A lone tryptophan near the end of the target's chain marks this binding site, which also takes in a hydrophobic strand and a short helix bearing acidic side chains. The target is a leucine-rich repeat domain-containing protein from Leptospira noguchii, possibly just one domain of it, and the binder is an antibody Fv. All structures here come from modelling, and every effect on binding is computed from them, not measured.

Target sequence: MSFKKFSARNCMLKSIDKGIGKLTQCEILDLSNNEIEALPEEMIYMKSLKELRIQKNRITYFPEFLQDMTSLELIEVGENPIPKENWCKT

Starting design: VH: EVQLVQSGAEVKKPGESLRISCKGSGYDFTSYHMTWVRQMPGKGLEWMGRIYPKKSLTNYSPSFQGHVTISADKSISTAYLQWSSLKASDTAMYYCAREMGFPLFAFDYWGQGTLVTVSS VL: DIQMTQSPSSLSASVGDRVTITCRASQSVSKYLNWYQQKPGKAPKLLIYAASSLESGVPSRFSGSGSGTDFTLTISSLQPEDFATYYCQQTFFIKQLTFGQGTKVEIK

Predicted structure:
Amino acid sequence: MSFKKFSARNCMLKSIDKGIGKLTQCEILDLSNNEIEALPEEMIYMKSLKELRIQKNRITYFPEFLQDMTSLELIEVGENPIPKENWCKT
Amino acid sequence: EVQLVQSGAEVKKPGESLRISCKGSGYDFTSYHMTWVRQMPGKGLEWMGRIYPKKSLTNYSPSFQGHVTISADKSISTAYLQWSSLKASDTAMYYCAREMGFPLFAFDYWGQGTLVTVSS
Amino acid sequence: DIQMTQSPSSLSASVGDRVTITCRASQSVSKYLNWYQQKPGKAPKLLIYAASSLESGVPSRFSGSGSGTDFTLTISSLQPEDFATYYCQQTFFIKQLTFGQGTKVEIK
């Protein structure tokens, strides 16, 4: 099944399954308001992804592979415990 | 300390090609996006596009897609903005800026600017 | 495409005045709004990122507020060195990175 939008808001998720990378036609991923601590590297295979919404989670840094995802048009990340020094300046 | 040093002012005629440069120092050049901003005389700031030098990945503003080419040579920590055929409307100040990474995309360090004048 | 509109386009104020500049987005940009200062003949300088976070080395008289579509830059006590043009910039739509048209602040 091809998903253009995948949403699992407010689901108490602690992690993202590596199979997320199989959603190659997904354009909108909304995992906001969960307990997620990390983004799996397999997200690089989401070549159609335009909107990533991960606000209100437990993420402490953004991995470098996000810079490879040139399809992205917006990222919402508010209300995560990300220190300024972890935002690609170090 | 972080520094971005741009190439000198250019005076050109319509139809000529041009490449201007921005050399970054004092930081890991390949780990940050480098962006280009146009400021037409007496006007505001316009984002043109960015490059991630580590992998040569680019994004262009819709307004500039197909009009300019952004590139980089990471061996000399230098980004480029290039026109294949200049127009009089390209007369402007051009800035490079280092872009803070995800998710901020703020421009924390700027070059001094390169004035490009295109007239017949 | 997202549009960013600043108000006013220009203003004059005296040293010591409280100055307020607004920025309105045509659609929500969440908290992803930056402010820059540009003095004549100089490159812009980052003042505030993420709507309200003060960049290092920027005087505390500068502050930012807002979210969604309406944002404000405030200078609590205008100084002679604050003569400049101020720009807002949205960074929610990361392939547009749209600037407002600018607000020129002149000191009487």

Antibody residues carry H: for the heavy chain or L: for the light chain, while target residues have no prefix. Numbering runs sequentially along each chain and follows no antibody convention.

In the starting model, CDR-H1 and CDR-H2 meet the helix at E64, Q67 and D68. CDR-H3 covers F62, L66, I75, V77 and the tryptophan, W87, while the light chain follows the stretch from L72 to G78. Each trial modifies the working design, meaning the best so far, and is judged against it.

## Trial 1: Substitutions in four loops

Combining H:Y32N, H:N59H, H:P103D and L:F93A is predicted to impair binding. In the working design, H:P103 lies against F62, V77 and W87, a nonpolar setting where aspartate would probably be costly to bury. H:Y32 rests on K89 and hydrogen-bonds to its backbone, L:F93 covers L74, and H:N59 only grazes T70. The variant cannot be placed reliably on the target, so its contacts are unknown, and no single substitution can be blamed.

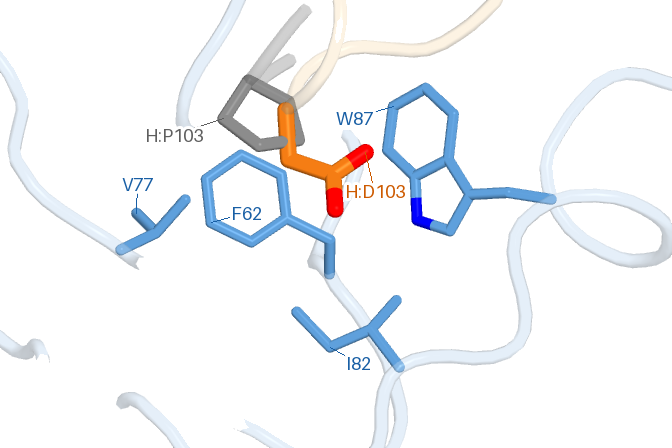
H:P103D beside F62, V77 and W87, with the old side chain in gray, the new one in orange and target residues in blue. The close-ups each come from a single predicted structure, whose polar contacts are dashed; only those that persist from model to model count as bonds in the text.

## Trial 2: CDR-H1 and both third loops

With H:H33Q, H:E99M, H:F102L and L:F92M, predicted affinity falls. Several rings disappear together: H:H33 hydrogen-bonds to Q67, H:F102 nestles among F62, L66, Q67 and I75, and L:F92 lies over L74 and E76. H:E99 has no lasting target partner. Lost packing is a plausible cause, but the model offers no dependable arrangement to confirm it.

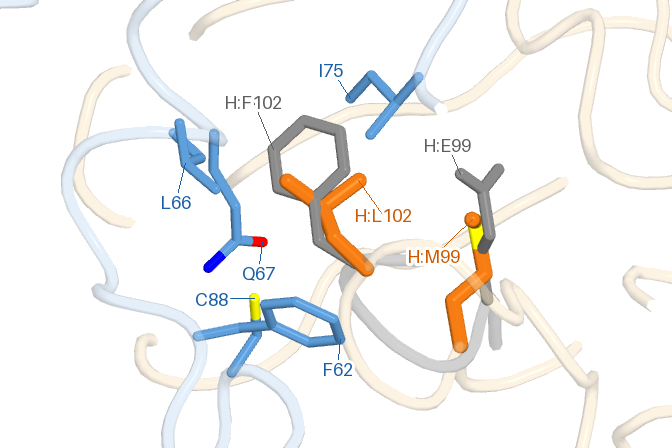
H:F102L and H:E99M, shown with F62, L66, Q67, I75 and C88.

## Trial 3: Tryptophan in CDR-H2

H:L57W alone gives a poorer predicted binder. The leucine fits against D68 and T70, where the helix gives way to a loop. A much larger indole may not fit there, although the variant's binding position is too uncertain to demonstrate a clash.

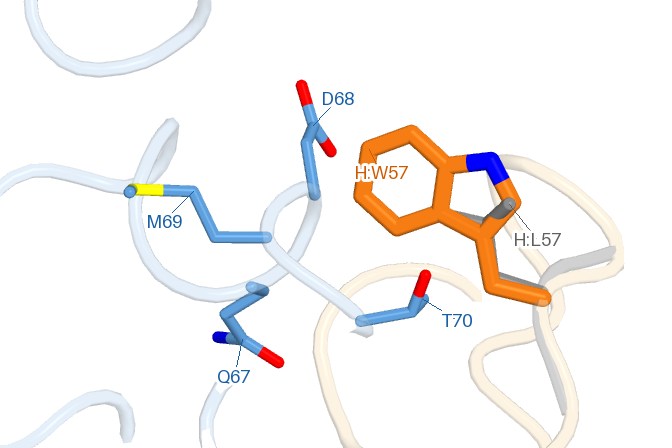
H:L57W laid onto the earlier design's pose, near Q67, D68, M69 and T70.

## Trial 4: Asparagine facing the helix

After H:Y52N, the modelled interface deteriorates. This CDR-H2 tyrosine leans on Q67 and hydrogen-bonds to E64. Asparagine's contacts remain unresolved, but it is probably too short to do both jobs. Keeping a polar group helps little if it cannot reach its partner.

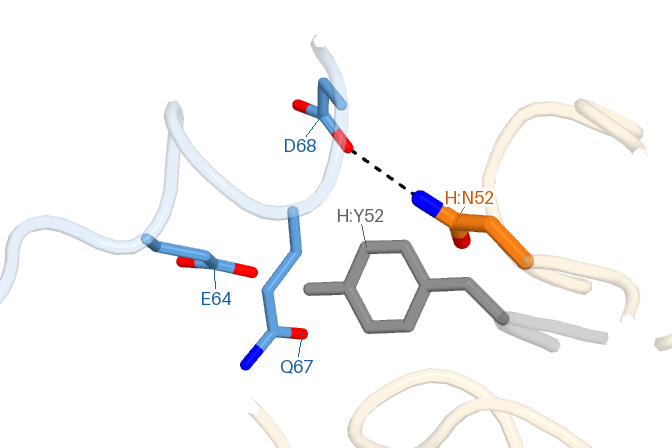
H:Y52N with E64, Q67 and D68.

## Trial 5: Serine in CDR-L3

Predicted affinity falls with L:F93S. The phenylalanine covers L74 on the target's strand, and a small polar serine is unlikely to replace that hydrophobic contact. No trustworthy complex emerges, but the same reasoning would apply to the alanine included in trial 1.

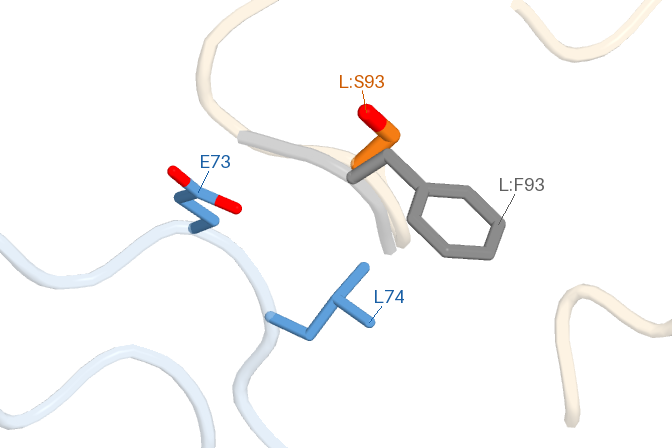
L:F93S next to E73 and L74.

## Trial 6: Neighbours in CDR-H3

Together, H:G101D and H:F102I are predicted to impair binding. The glycine just brushes W87 and C88, so aspartate may add bulk and charge where there is little room. Isoleucine replaces the flat ring against L66 and I75 with a branched shape. Either could matter, and the new contacts cannot be established.

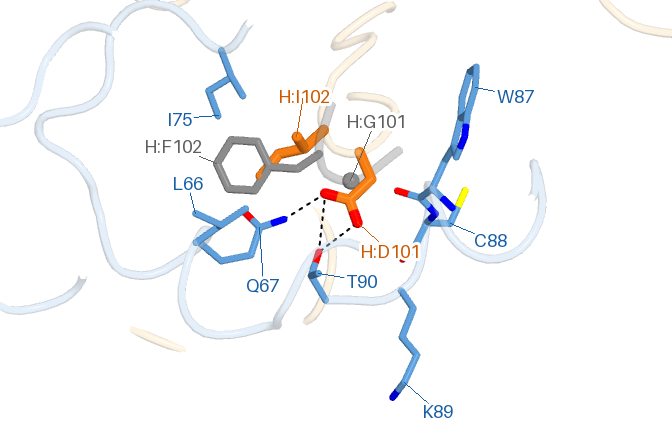
H:G101D and H:F102I with nearby L66, Q67, I75, W87 and C88.

## Trial 7: Leucine in CDR-H3

On its own, H:F102L makes a poorer predicted binder. Leucine preserves hydrophobic character but offers less surface than phenylalanine to F62, L66, Q67 and I75. With the rest of the antibody as it stands, it may fill this patch less well, though the model does not settle where it sits.

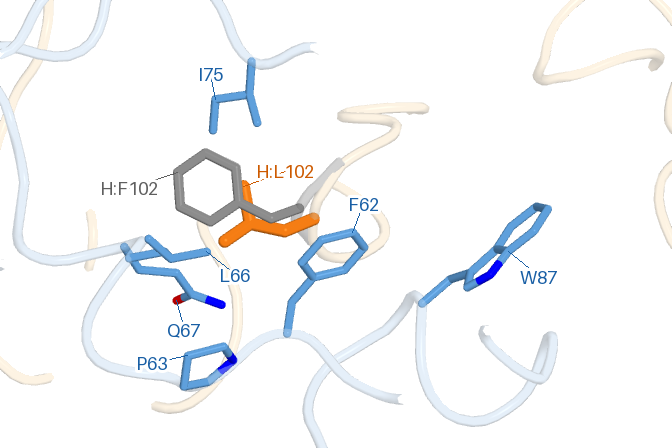
H:F102L among F62, L66, Q67 and I75.

## Trial 8: Leucine in CDR-H1

The modelled interface deteriorates with H:H33L. Histidine both touches Q67 and hydrogen-bonds to it, whereas a leucine side chain has no donor or acceptor. Although the variant's placement is uncertain, this suggests that Q67 favors a partner able to hydrogen-bond.

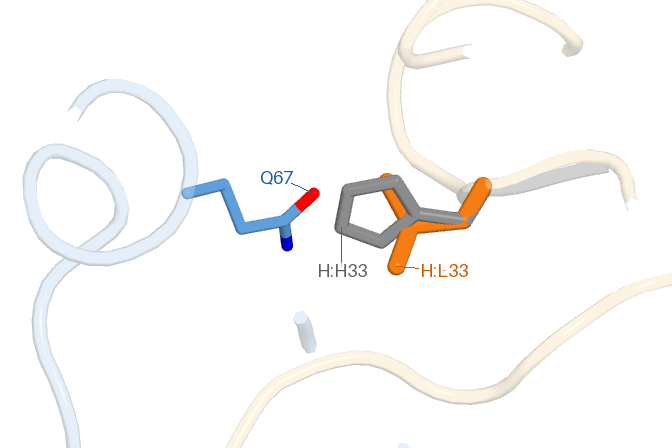
H:H33L beside Q67.

## Trial 9: A leucine in each chain

Pairing H:F102L with L:I94L is predicted to impair binding. L:I94 in CDR-L3 lies along L72 and E73, and its backbone hydrogen-bonds to that of E73. The new geometry is unreliable, but changing this residue evidently does not make up for the CDR-H3 substitution seen alone in trial 7.

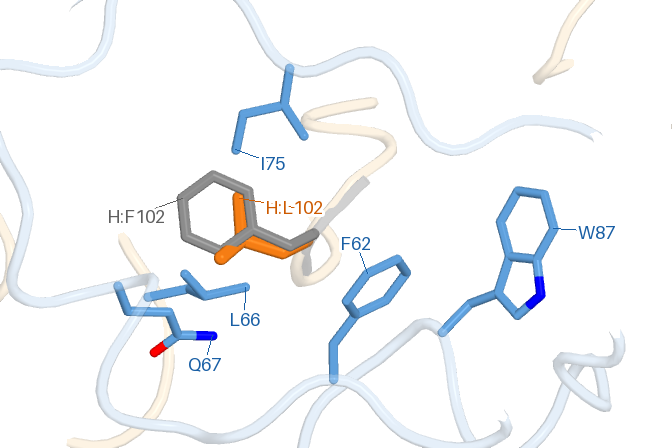
H:F102L with F62, L66, Q67, I75 and W87.

## Trial 10: Phenylalanine in CDR-L3

When L:I94F is introduced, predicted affinity falls. The backbone hydrogen bond to E73 holds this position close to the target, so a bulky ring could be hard to accommodate. That remains an inference, since the variant has no well-defined binding position.

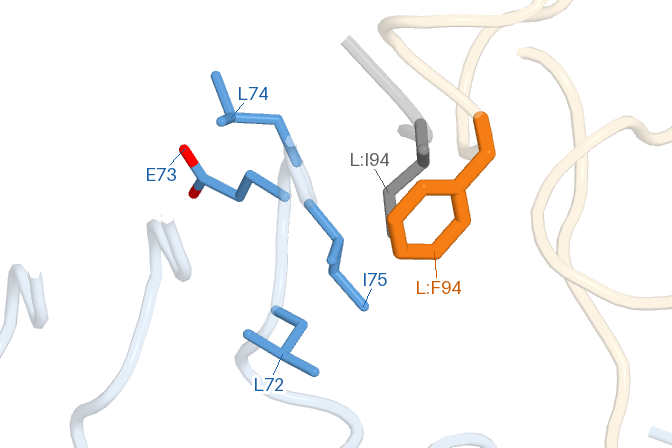
L:I94F alongside L72, E73, L74 and I75.

## Trial 11: Moving a branch point

L:I94L by itself yields a poorer predicted binder. Leucine matches isoleucine in size and differs only in where it branches. The old contacts with L72 and E73 do not explain the result, and no dependable new ones are available for comparison.

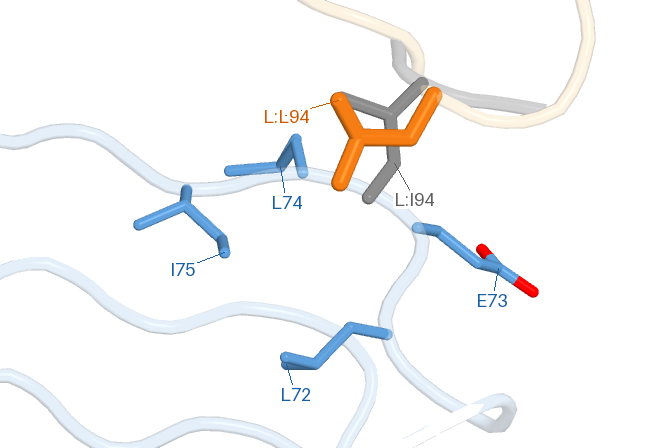
L:I94L beside the stretch from L72 to I75.

## Trial 12: CDR-H1 and the light-chain loops

With H:S31M, L:Y32F, L:S56T and L:F92I, the modelled interface deteriorates. L:Y32 hydrogen-bonds to E76 and to the backbone of V77 and G78, and phenylalanine lacks the hydroxyl for such bonds. L:F92I also removes the ring over L74 and E76. By contrast, H:S31 only skims Q67, and L:S56 has no consistent target contact. The aromatic positions are the likelier causes, but neither is isolated and the complex is poorly defined.

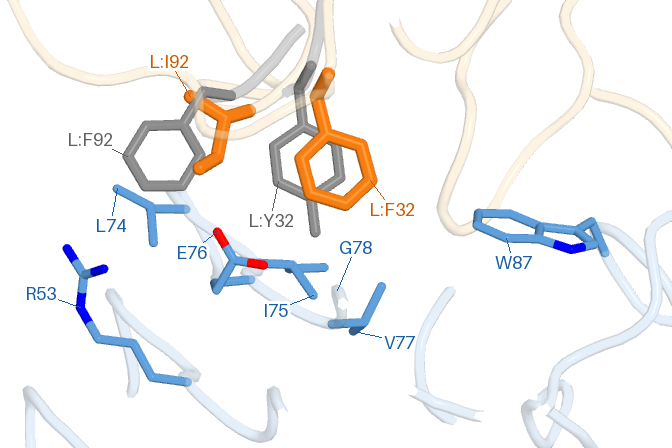
L:Y32F and L:F92I with L74, E76, V77 and G78.

## Trial 13: Glutamate and methionine

The pair H:D108E and L:F92M is predicted to impair binding. H:D108 in CDR-H3 forms a salt bridge with K89, and glutamate carries the same charge on a longer arm. Methionine puts a flexible chain in place of the ring on L74 and E76. Either might disturb the fit, which cannot be modelled with confidence. The working design is still the starting sequence.

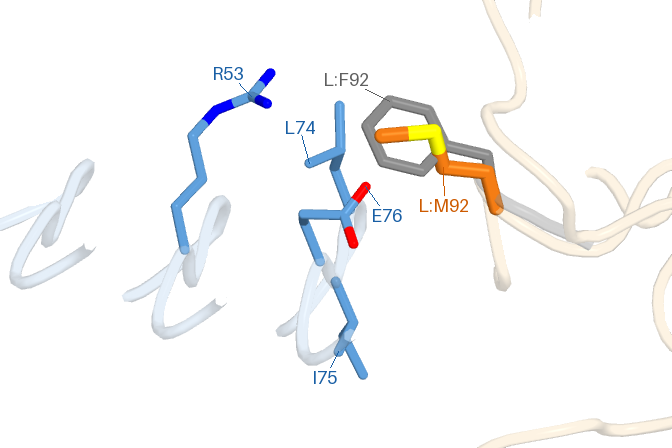
L:F92M near R53, L74, I75 and E76.

## Trial 14: Tyrosine and isoleucine

The pair H:H33Y and H:M100I is predicted to improve binding. H:Y33 stays against Q67, as the histidine did, and hydrogen-bonds to its backbone. In CDR-H3, H:I100 rests on C88, whereas methionine lay against K89. Elsewhere, H:F105 gains contact with I75 and H:F102 loses contact with Q67.

Unlike the leucine of trial 8, tyrosine keeps both a ring and a polar group, which may be why it suits this spot. The credit cannot be divided between the substitutions, however, and both enter the working design.

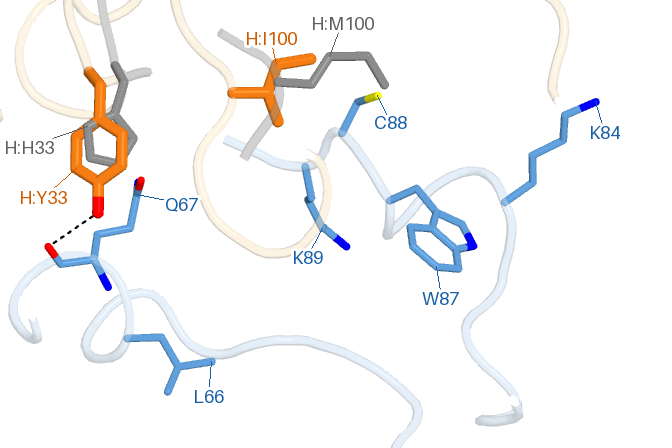
H:H33Y and H:M100I with Q67, W87, C88 and K89.

## Trial 15: Changes of charge and shape

With H:D28T, H:Y52R, H:F102L and L:I94L, predicted affinity rises. H:R52 keeps the tyrosine's packing against Q67 and D68, and replaces its hydrogen bond to E64 with salt bridges to E64 and D68. H:L102 touches F62, L66 and I75, as phenylalanine did. L:L94 retains the contacts with L72 and E73, including the backbone bond, and also reaches L74. Neither H:D28 nor H:T28 in CDR-H1 steadily engages the target. Meanwhile, H:F105 leaves I75, and L:K95 loses a hydrogen bond to the backbone of S71.

A long, positive side chain facing an acidic helix is an attractive explanation, though arginine is not tested alone. Both leucine substitutions were unfavorable in the starting background, so here they may be either helpful or merely tolerated. All four substitutions are carried forward.

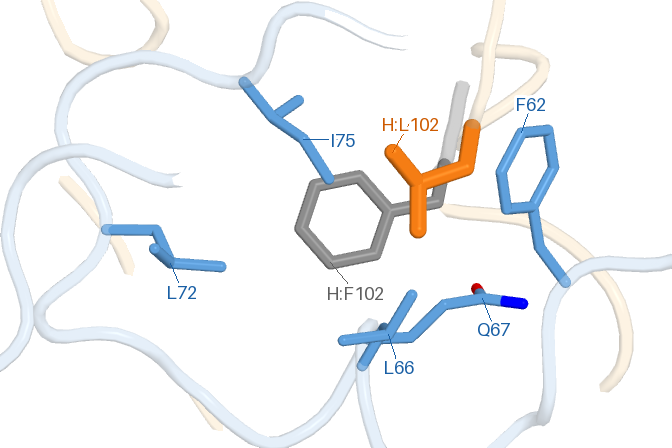
H:F102L with F62, L66, Q67, L72 and I75.

## Trial 16: From acid to amide

The modelled interface improves with H:E99Q. Neither residue at this CDR-H3 position holds a steady contact with the target, so the effect appears indirect. H:Y33 gains a hydrogen bond to the Q67 side chain, while H:L102 now touches Q67 and hydrogen-bonds to it through its own backbone. Removing a negative charge may help the loop settle near the acidic helix. The substitution joins the working design.

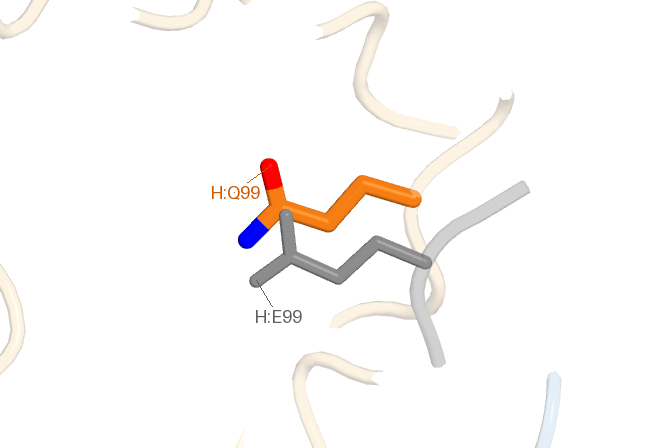
H:E99Q, with no target residue close enough to be drawn.

## The final design

The best design is the one from trial 16, which carries H:D28T, H:H33Y, H:Y52R, H:E99Q, H:M100I, H:F102L and L:I94L. It is a far better predicted binder than the starting design, and its interface is modelled with confidence.

Final design: VH: EVQLVQSGAEVKKPGESLRISCKGSGYTFTSYYMTWVRQMPGKGLEWMGRIRPKKSLTNYSPSFQGHVTISADKSISTAYLQWSSLKASDTAMYYCARQIGLPLFAFDYWGQGTLVTVSS VL: DIQMTQSPSSLSASVGDRVTITCRASQSVSKYLNWYQQKPGKAPKLLIYAASSLESGVPSRFSGSGSGTDFTLTISSLQPEDFATYYCQQTFFLKQLTFGQGTKVEIK

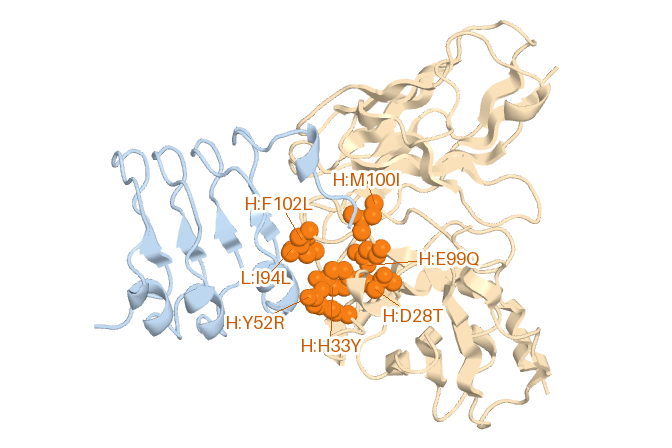
The whole final complex, with the target in pale blue, the binder in pale orange and side chains that differ from the start as orange spheres.

## What this target wants

At the helix, the predictions favor long, positive side chains: H:R52 pairs with E64 and D68, supported by H:K54 at E64 and H:K55 at D68. Q67 suits a ring that can hydrogen-bond, such as H:Y33, and is engaged more fully when CDR-H3 carries the neutral H:Q99.

The nonpolar surface calls for hydrophobic partners, with H:L102 on F62 and L66, H:P103 on F62 and V77, and H:L104 on W87. Nearby, K89 lies against H:I100 in the final model and forms a salt bridge with L:E55. Along the strand, L:F92, L:F93 and L:L94 gather around L74, the backbone of L:L94 pairs with E73, and L:S30 and L:Y32 supply hydrogen bonds to E76.

The single substitutions argue against a short side chain in place of H:Y52, a purely aliphatic one for H:H33, a small polar one for L:F93, and bulky rings replacing H:L57 or L:I94. Adding acidic residues to the tip of CDR-H3 or removing the hydroxyl of L:Y32 also looks unfavorable, though that evidence comes only from combinations. Modest hydrophobic substitutions need judging in context: H:F102L and L:I94L each lower predicted affinity in the starting design, yet both belong to the design the predictions favor most.